A phenylalanine on a β-strand was the only aromatic residue at this site, among smaller hydrophobic and polar side chains and beside a proline-containing loop. The target was a DUF4288 domain-containing protein from Bacillus, and the binder a nanobody, numbered sequentially along its chain. The structures were all modeled, so every effect on binding is a prediction.

Target sequence: MRQLYSAKLLFESISSPSNMPDKIFEERIILVRAKNHRKVKDIVKKSFPEETFENAAGGQTTIKLAAILDVFELIDHLDQESLHLSEVYSRHLIFDKETSAKEAIEAYSLDK

Starting nanobody: EVQLVESGGGLVQAGGSLRLSCVASGIKLSDYFTAWYRQPPGNERDWVATIGRFTTEYADSVKGRFTVSRDNAKNTLYLQMNSLEPEDTATYYCWDHFQNIWGQGTLVTVSS

Here is the predicted structure of the unmutated complex.
């Protein structure tokens, strides 16, 4: 029996020539139907192979799946017509007691 | 050949508003990841905002004041800039992630 999962993915972009000040990562949350948690990872890795192509700046752009950051099993709420405010991803983040919301936000920004 | 052309820059008083455009040719903006950057006089280019296929994201310094949007029929990216401050003075560029190219830029000057 296949279940519904939410997978949080991190993609890395590498471009030549080097002509921009920042390093870019893309975070995606996708839905996957699979038999179990391990199968989700296998499906994702097969579905998002590394791609390299010539770009308009005379070099190459490479997009690759750098990591599967998390996998979360969902109840099948999304097969019903109740999508508004549906929770498709959730986890608790646990910090030291004195941590402010601003500090927690800073810690979860992706570095450049 | 892929080309990005910015327009809409000019002189505006602090507190005012301005709308920038980035017209694309050779790519469909709805399929791509495009960003606004700005280069203040004598400084490096800084990230301002990003529009992907499904999401938008903003630098902390412009959140709540700037809005990025896309008109797919005109293949045009917009940056609506409200509550402008002298620190927003810069040449504004659009950049395409996959093609790794920049536009020529449009100058925005905010007077006090």
């Amino acid at each position: 029996m296949r279940q519904l999962y939410s997978a949080k993915l991190l993609f890395e972009s590498i471009s030549s020539p080097s002509n921009m000040p920042d390093k870019i990562f893309e975070e995606r949350i996708i839905l996957v139907r699979a038999k179990n948690h391990r199968k989700v990872k296998d499906i994702v890795k097969k579905s998002f192979p590394e791609e390299t192509f010539e770009n308009a700046a005379g070099g190459q752009t490479t997009i690759k799946l750098a990591a599967i950051l998390d996998v979360f099993e969902l109840i099948d709420h999304l097969d019903q017509e109740s999508l508004h405010l549906s929770e498709v991803y959730s986890r608790h983040l646990i910090f030291d007691k004195e941590t402010s919301a601003k500090e927690a936000i800073e810690a979860y920004s992706l570095d450049k | 050949e892929v080309q990005l052309v910015e327009s809409g820059g000019g002189l505006v008083q602090a507190g005012g508003s301005l709308r920038l455009s980035c017209v694309a040719s050779g790519i469909k903006l709805s399929d791509y990841f495009t960003a606004w950057y700005r280069q203040p006089p004598g400084n490096e280019r800084d990230w301002v905002a990003t529009i992907g296929r499904f999401t938008t994201e903003y630098a902390d310094s412009v959140k709540g004041r700037f809005t990025v949007s896309r008109d797919n029929a005109k293949n045009t990216l917009y940056l609506q800039m409200n509550s402008l401050e002298p620190e927003d003075t810069a040449t504004y560029y659009c950049w395409d992630h996959f093609q790794n190219i920049w536009g020529q830029g449009t100058l925005v000057t905010v007077s006090s």

Initially, the binder's CDR3 ran across the target from Ser13 to that phenylalanine, Phe53, while framework Tyr37 and Trp102 lay against the target loop around Met20. Each mutant was compared with the template, the best design up to that point.

## Mutant 1

Phe33Met in CDR1 with Phe98Leu in CDR3 scored above the starting design, and both were carried forward. Met33 took over the ring's packing on target Ile24. Leu98 still touched target Phe53 and kept the backbone hydrogen bond to Thr61, but no longer reached Ile63. With nothing gained, the contacts did not explain the improvement.

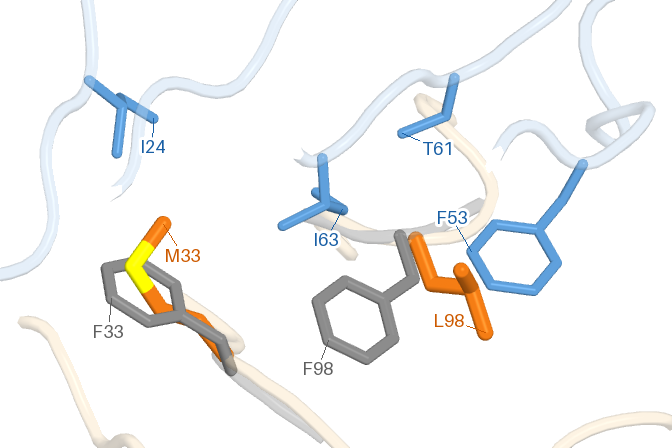
Phe33Met and Phe98Leu near target Ile24, Phe53, Thr61 and Ile63, with old side chains gray, new ones orange and target residues blue. Only one of the repeated predictions is pictured each time, with dashes for its possible hydrogen bonds; the text goes by what most predictions agree on, which may be fewer bonds.

## Mutant 2

The calculation strongly disfavored Leu98Tyr with Asn100Asp, and no reliable pose emerged. In the template, CDR3's Asn100 rested on target Ser15 and hydrogen-bonded to Asn19 and the Pro17 backbone. Aspartate lacks the amide's donor group and adds a charge, plausibly a poor match for backbone carbonyls, though the bulkier tyrosine may have contributed.

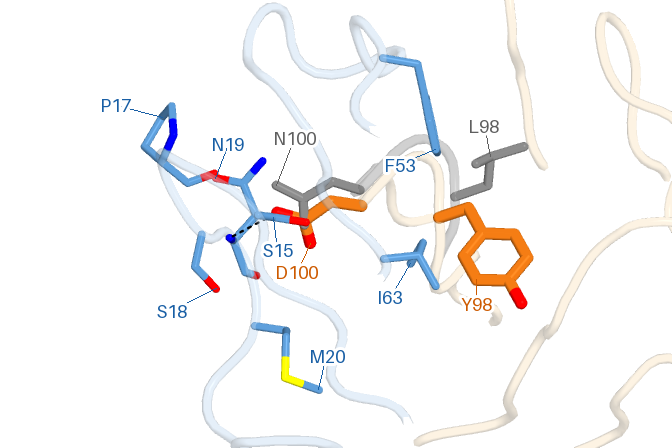
Leu98Tyr and Asn100Asp with target Ser15, Pro17, Asn19 and Phe53.

## Mutant 3

Thr55His in CDR2 with Asn100Val scored far below the template. The binder's Thr55 had made no lasting contact, and the mutant could not be placed with confidence. Suspicion fell on valine, whose side chain cannot hydrogen-bond to the target loop.

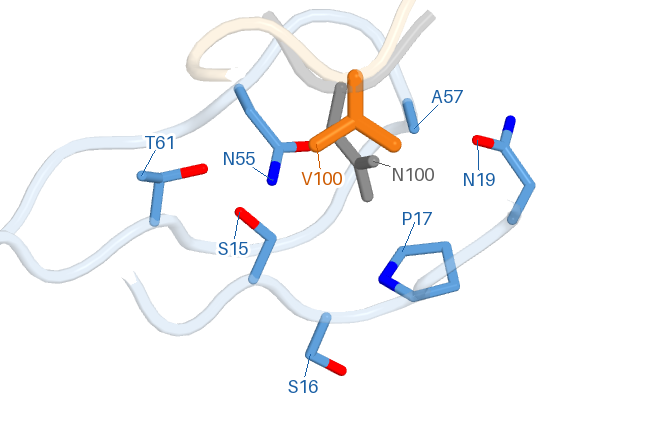
Asn100Val beside target Ser15, Pro17, Asn19 and Asn55.

## Mutant 4

Arg53Trp in CDR2 with Asn100Gln was computed to be unfavorable. The binder's Arg53 had formed a salt bridge with target Glu26, despite lying near the like-charged Arg28; tryptophan found no stable partner. Gln100 hydrogen-bonded to target Ser15 and touched Asn55 but lost Pro17 and Asn19, as though its amide sat too far out. Either loss could have mattered.

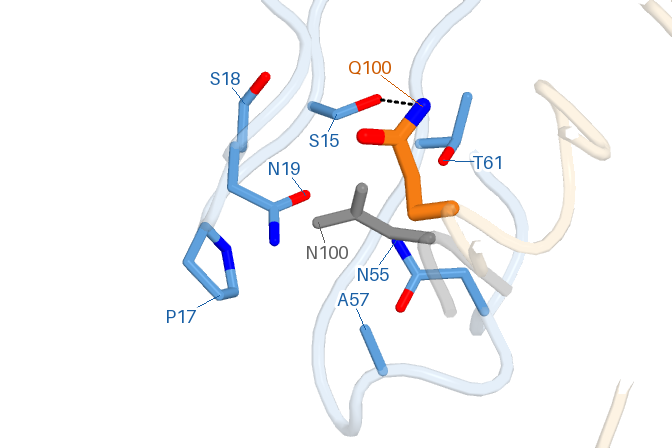
Asn100Gln among target Ser15, Pro17, Asn19 and Asn55.

## Mutant 5

Tyr32Phe in CDR1 with Asn100Lys was heavily disfavored and left the pose uncertain. Tyr32 had not consistently touched the target, so the likelier cause was a long, charged lysine where a compact amide had fitted.

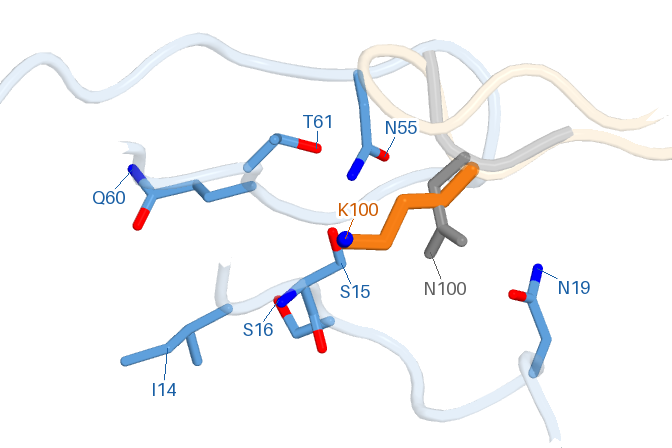
Asn100Lys, laid onto the earlier design's pose, near target Ser15, Asn19 and Asn55.

## Mutant 6

Met33Leu with Asn100Ser scored below the template. Leu33 let go of target Ile24, and the binder's Arg53 lost its salt bridge to target Glu26. Ser100 preserved the hydrogen bonding to target Asn19 but gave up Ser15 and Pro17, suggesting that a small polar residue did only part of asparagine's job.

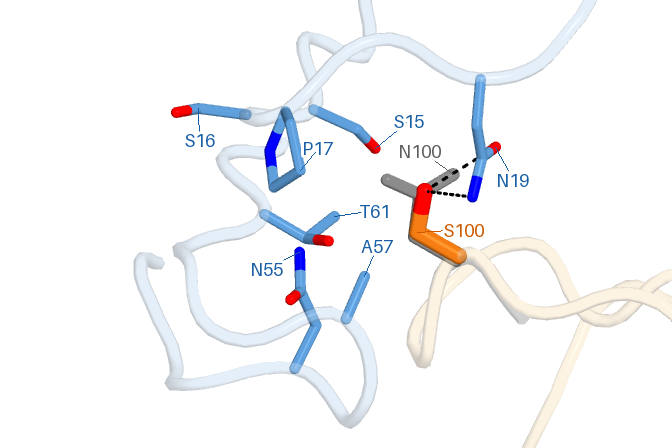
Asn100Ser with target Ser15, Pro17 and Asn19.

## Mutant 7

His97Tyr with Asn100Asp, both in CDR3, was computed to be very unfavorable, with no dependable pose. His97 had touched and hydrogen-bonded to target Ser13, where a larger ring might have been crowded. Aspartate again had a partner mutation, so its share remained unclear.

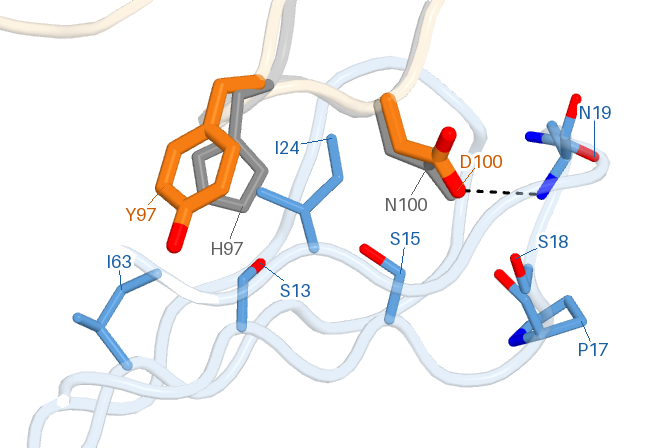
His97Tyr and Asn100Asp near target Ser13, Pro17, Asn19 and Ile24.

## Mutant 8

The calculation favored Tyr32Trp with His97Leu, and both entered the template. Trp32 reached target Ile63, which tyrosine had not. Leu97 gave up the hydrogen bond to target Ser13 but stayed against it and also touched Ile24. Better cover of these isoleucines probably outweighed the lost bond, although the two mutations could not be separated.

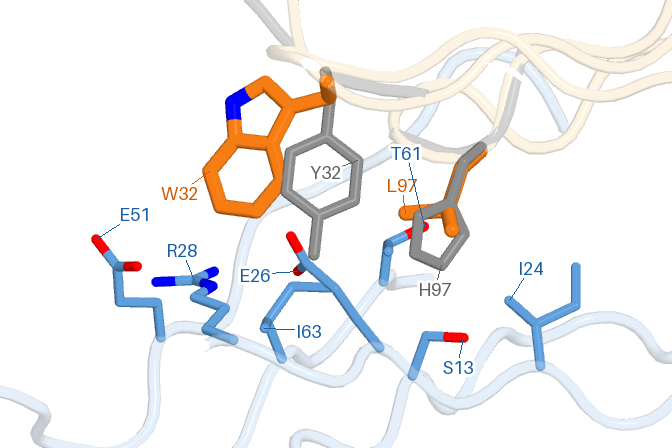
Tyr32Trp and His97Leu with target Ser13, Ile24 and Ile63.

## Mutant 9

Leu98Met with Asn100Val scored far below the new template. Met98 kept leucine's contacts and added target Ile63. Val100, however, retained only target Asn55, losing Ser15 and the hydrogen bonds to Ser16, Pro17 and Asn19. The binder's Trp32 also came off target Ile63, and its Ile101 off target Ala57. Extra packing apparently could not replace the polar network.

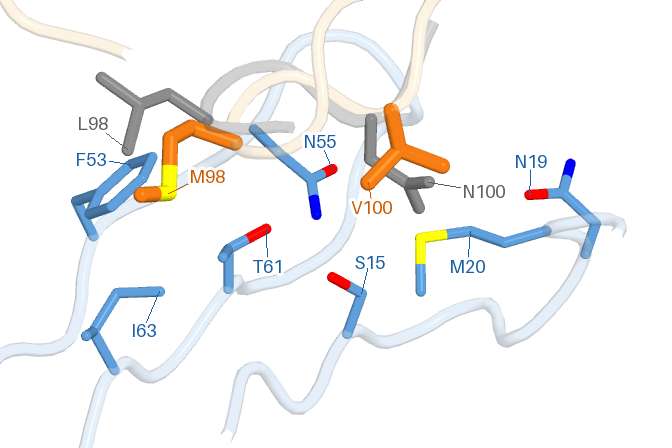
Leu98Met and Asn100Val near target Asn19, Phe53, Asn55 and Ile63.

## Mutant 10

Met33Phe with Asn100Val was strongly disfavored. Phe33 held target Ile24 as methionine had, while Val100 lay on target Asn55 and Ala57 without hydrogen bonds. The binder's Leu98 gained target Ile63, but Trp95 and Ile101 lost target Ile24 and Ala57, respectively. Valine had now accompanied a large drop with three different partners, making it the probable cause.

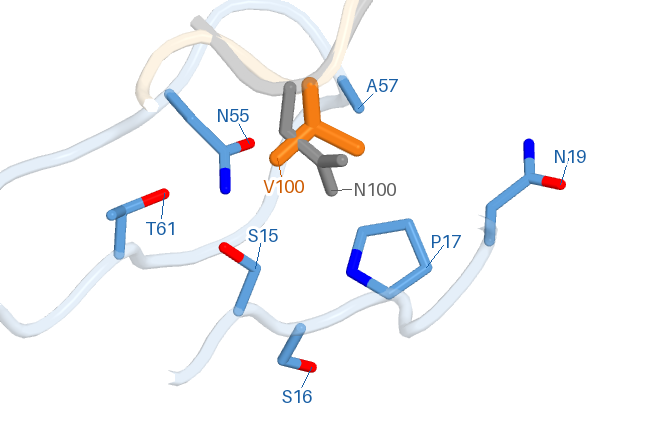
Asn100Val with target Pro17, Asn19, Asn55 and Ala57.

## Mutant 11

Met33Phe with Arg53Tyr was computed to be unfavorable. Packing on target Ile24 survived, but the binder's Tyr53 made no persistent contact and the salt bridge to target Glu26 was gone. As with tryptophan, a neutral ring seemed a poor substitute for that charge.

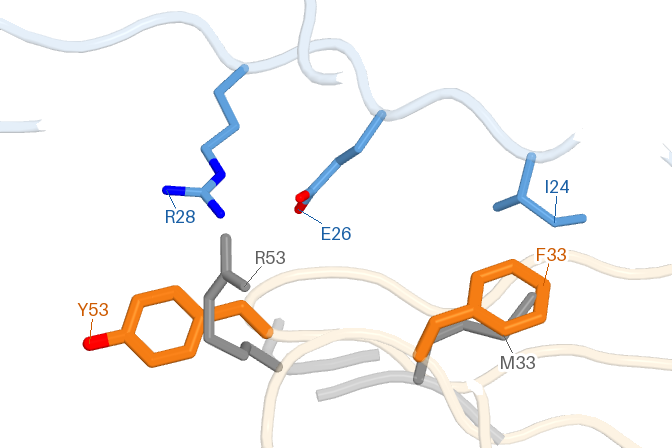
Met33Phe and Arg53Tyr facing target Ile24, Glu26 and Arg28.

## Mutant 12

Restoring two starting residues, Met33Phe with Leu97His, scored below the template. His97 recovered its hydrogen bond to target Ser13 and touched Ile63, but neither it nor Phe33 held target Ile24. This again suggested that covering the isoleucine was worth more than bonding to the serine.

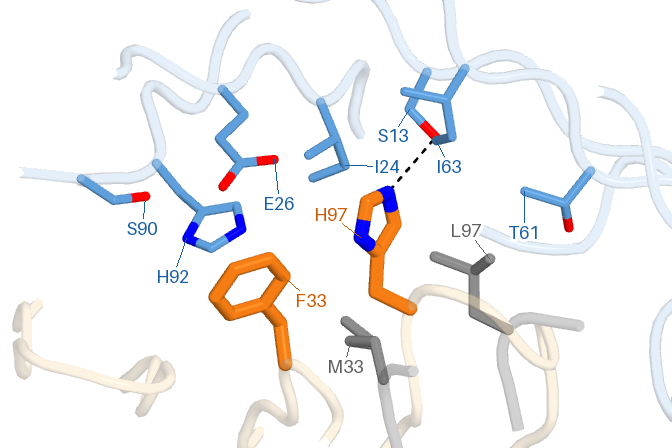
Met33Phe and Leu97His around target Ser13, Ile24 and Ile63.

## Mutant 13

Trp32Leu with Tyr58Leu in CDR2 scored about level with the template, and neither was kept. Leu32 met target Ile63 as tryptophan had, so an aromatic ring appeared dispensable there. Binder position 58 made no lasting contact with either side chain.

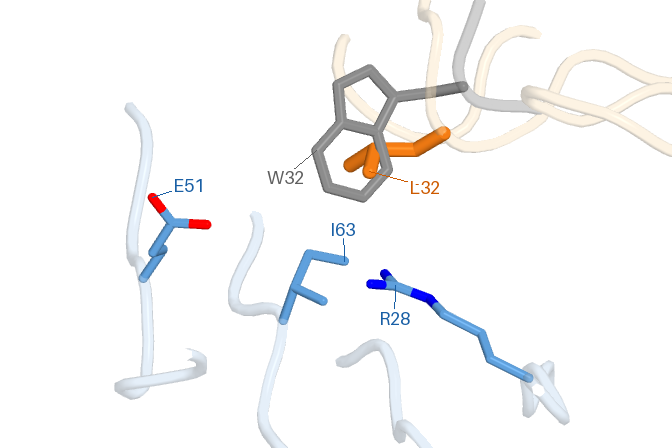
Trp32Leu near target Arg28, Glu51 and Ile63.

## Mutant 14

Trp32Asp with Asn100Leu was computed to be highly unfavorable and gave no trustworthy pose. Both were plausible mismatches: a carboxylate replaced the ring that had covered target Ile63, and a hydrocarbon replaced the amide at the target's Ser16–Asn19 stretch.

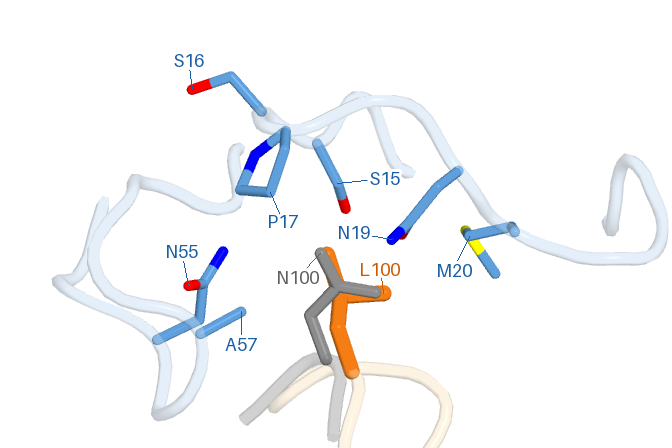
Asn100Leu beside target Ser15, Ser16, Pro17 and Asn19.

## Mutant 15

The calculation strongly disfavored Tyr58Thr with Leu97Pro, and the binder's position was unresolved. Tyr58 had already been replaced without evident cost. Proline was the likelier problem, since it could distort CDR3 while removing leucine's packing on target Ser13 and Ile24.

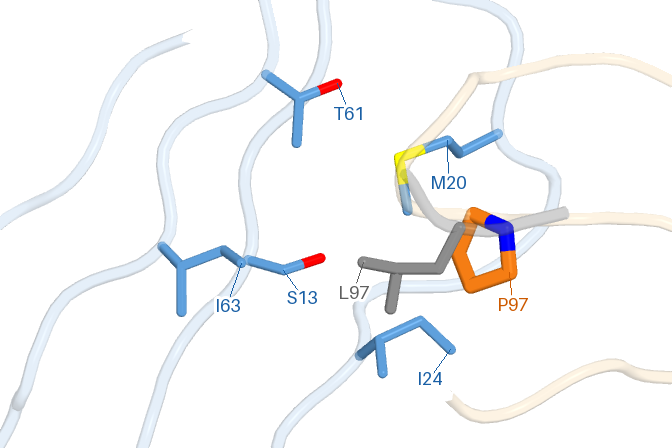
Leu97Pro with target Ser13, Ile24 and Ile63.

## Mutant 16

Leu97Phe with Leu98Phe scored far below the template. Both rings kept the leucines' contacts and added target Ile63. The binder's Gln99 also gained a backbone hydrogen bond to target Ala57, and its Trp102 touched target Asn19. These gains did not explain the drop; adjacent rings may have strained the loop.

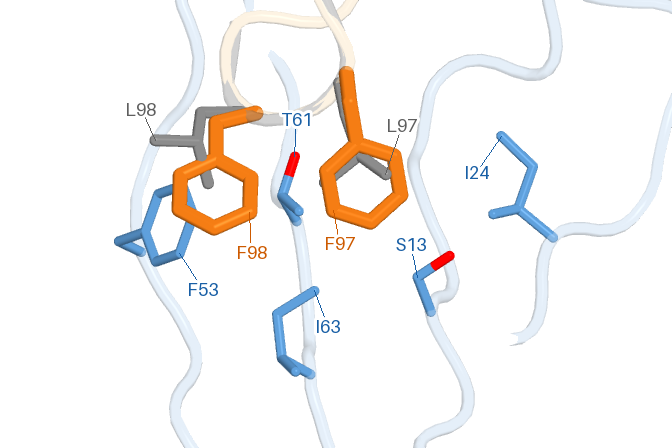
Leu97Phe and Leu98Phe against target Ser13, Ile24, Phe53 and Ile63.

## Mutant 17

Thr34Asn in CDR1 with Leu98Ile was favored by the calculation, and both were kept. Ile98 held target Phe53 and the backbone bond to Thr61 while adding Ile63. The binder's Leu97 also reached target Ile63, and its Gln99 paired backbone to backbone with target Ala57. Similar gains had accompanied the paired phenylalanines, so compact side chains perhaps achieved them with less strain. Binder residue 34 made no steady contact before or after, though an indirect effect remained possible.

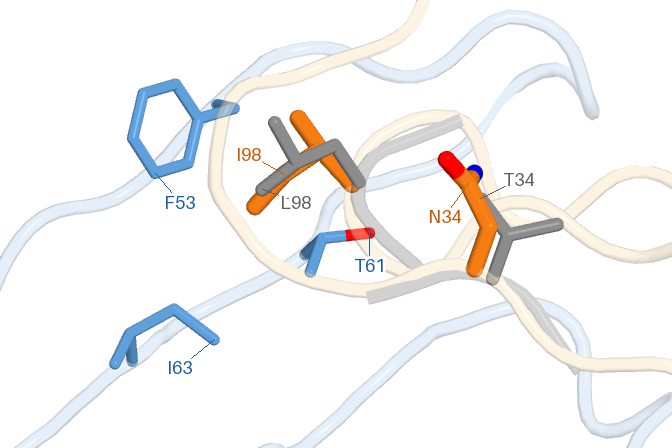
Leu98Ile and Thr34Asn with target Phe53, Thr61 and Ile63.

## The resulting design

Mutant 17 was the best overall, carrying Tyr32Trp, Phe33Met, Thr34Asn, His97Leu and Phe98Ile. It scored far above the start, with a predicted interface of moderate confidence.

Final nanobody: EVQLVESGGGLVQAGGSLRLSCVASGIKLSDWMNAWYRQPPGNERDWVATIGRFTTEYADSVKGRFTVSRDNAKNTLYLQMNSLEPEDTATYYCWDLIQNIWGQGTLVTVSS

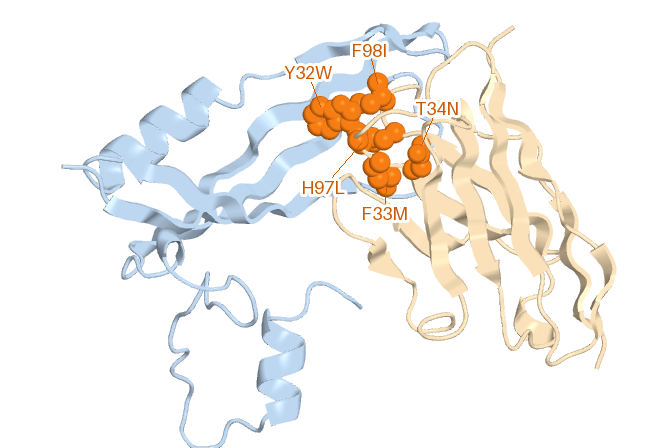
The final complex, target pale blue and binder pale orange, with side chains that differ from the start as orange spheres.

## What the target wanted

The predictions favored moderately sized hydrophobic side chains over the target's strands: leucine at binder position 97 against target Ser13 and Ile63, isoleucine at 98 against target Phe53 and Ile63, and methionine at 33 against target Ile24. At binder position 32, tryptophan or leucine could cover target Ile63.

Polar contacts appeared less forgiving. Every mutant that replaced the binder's Asn100 scored lower, with smaller losses for those carrying serine or glutamine, which pointed to a short, neutral amide for the target's Pro17–Asn19 loop. The predictions also favored keeping the binder's Arg53 opposite target Glu26. The binder's Tyr37, Trp95 and Trp102 surrounded target Met20, and its Gln99 paired with the backbone of target Ala56 and Ala57, but these positions were never varied.

The calculation disfavored designs with charged or hydrophobic residues at binder position 100, aromatics at 53, proline at 97, or phenylalanines at both 97 and 98. Because mutations always came in pairs, each of these preferences remained an inference.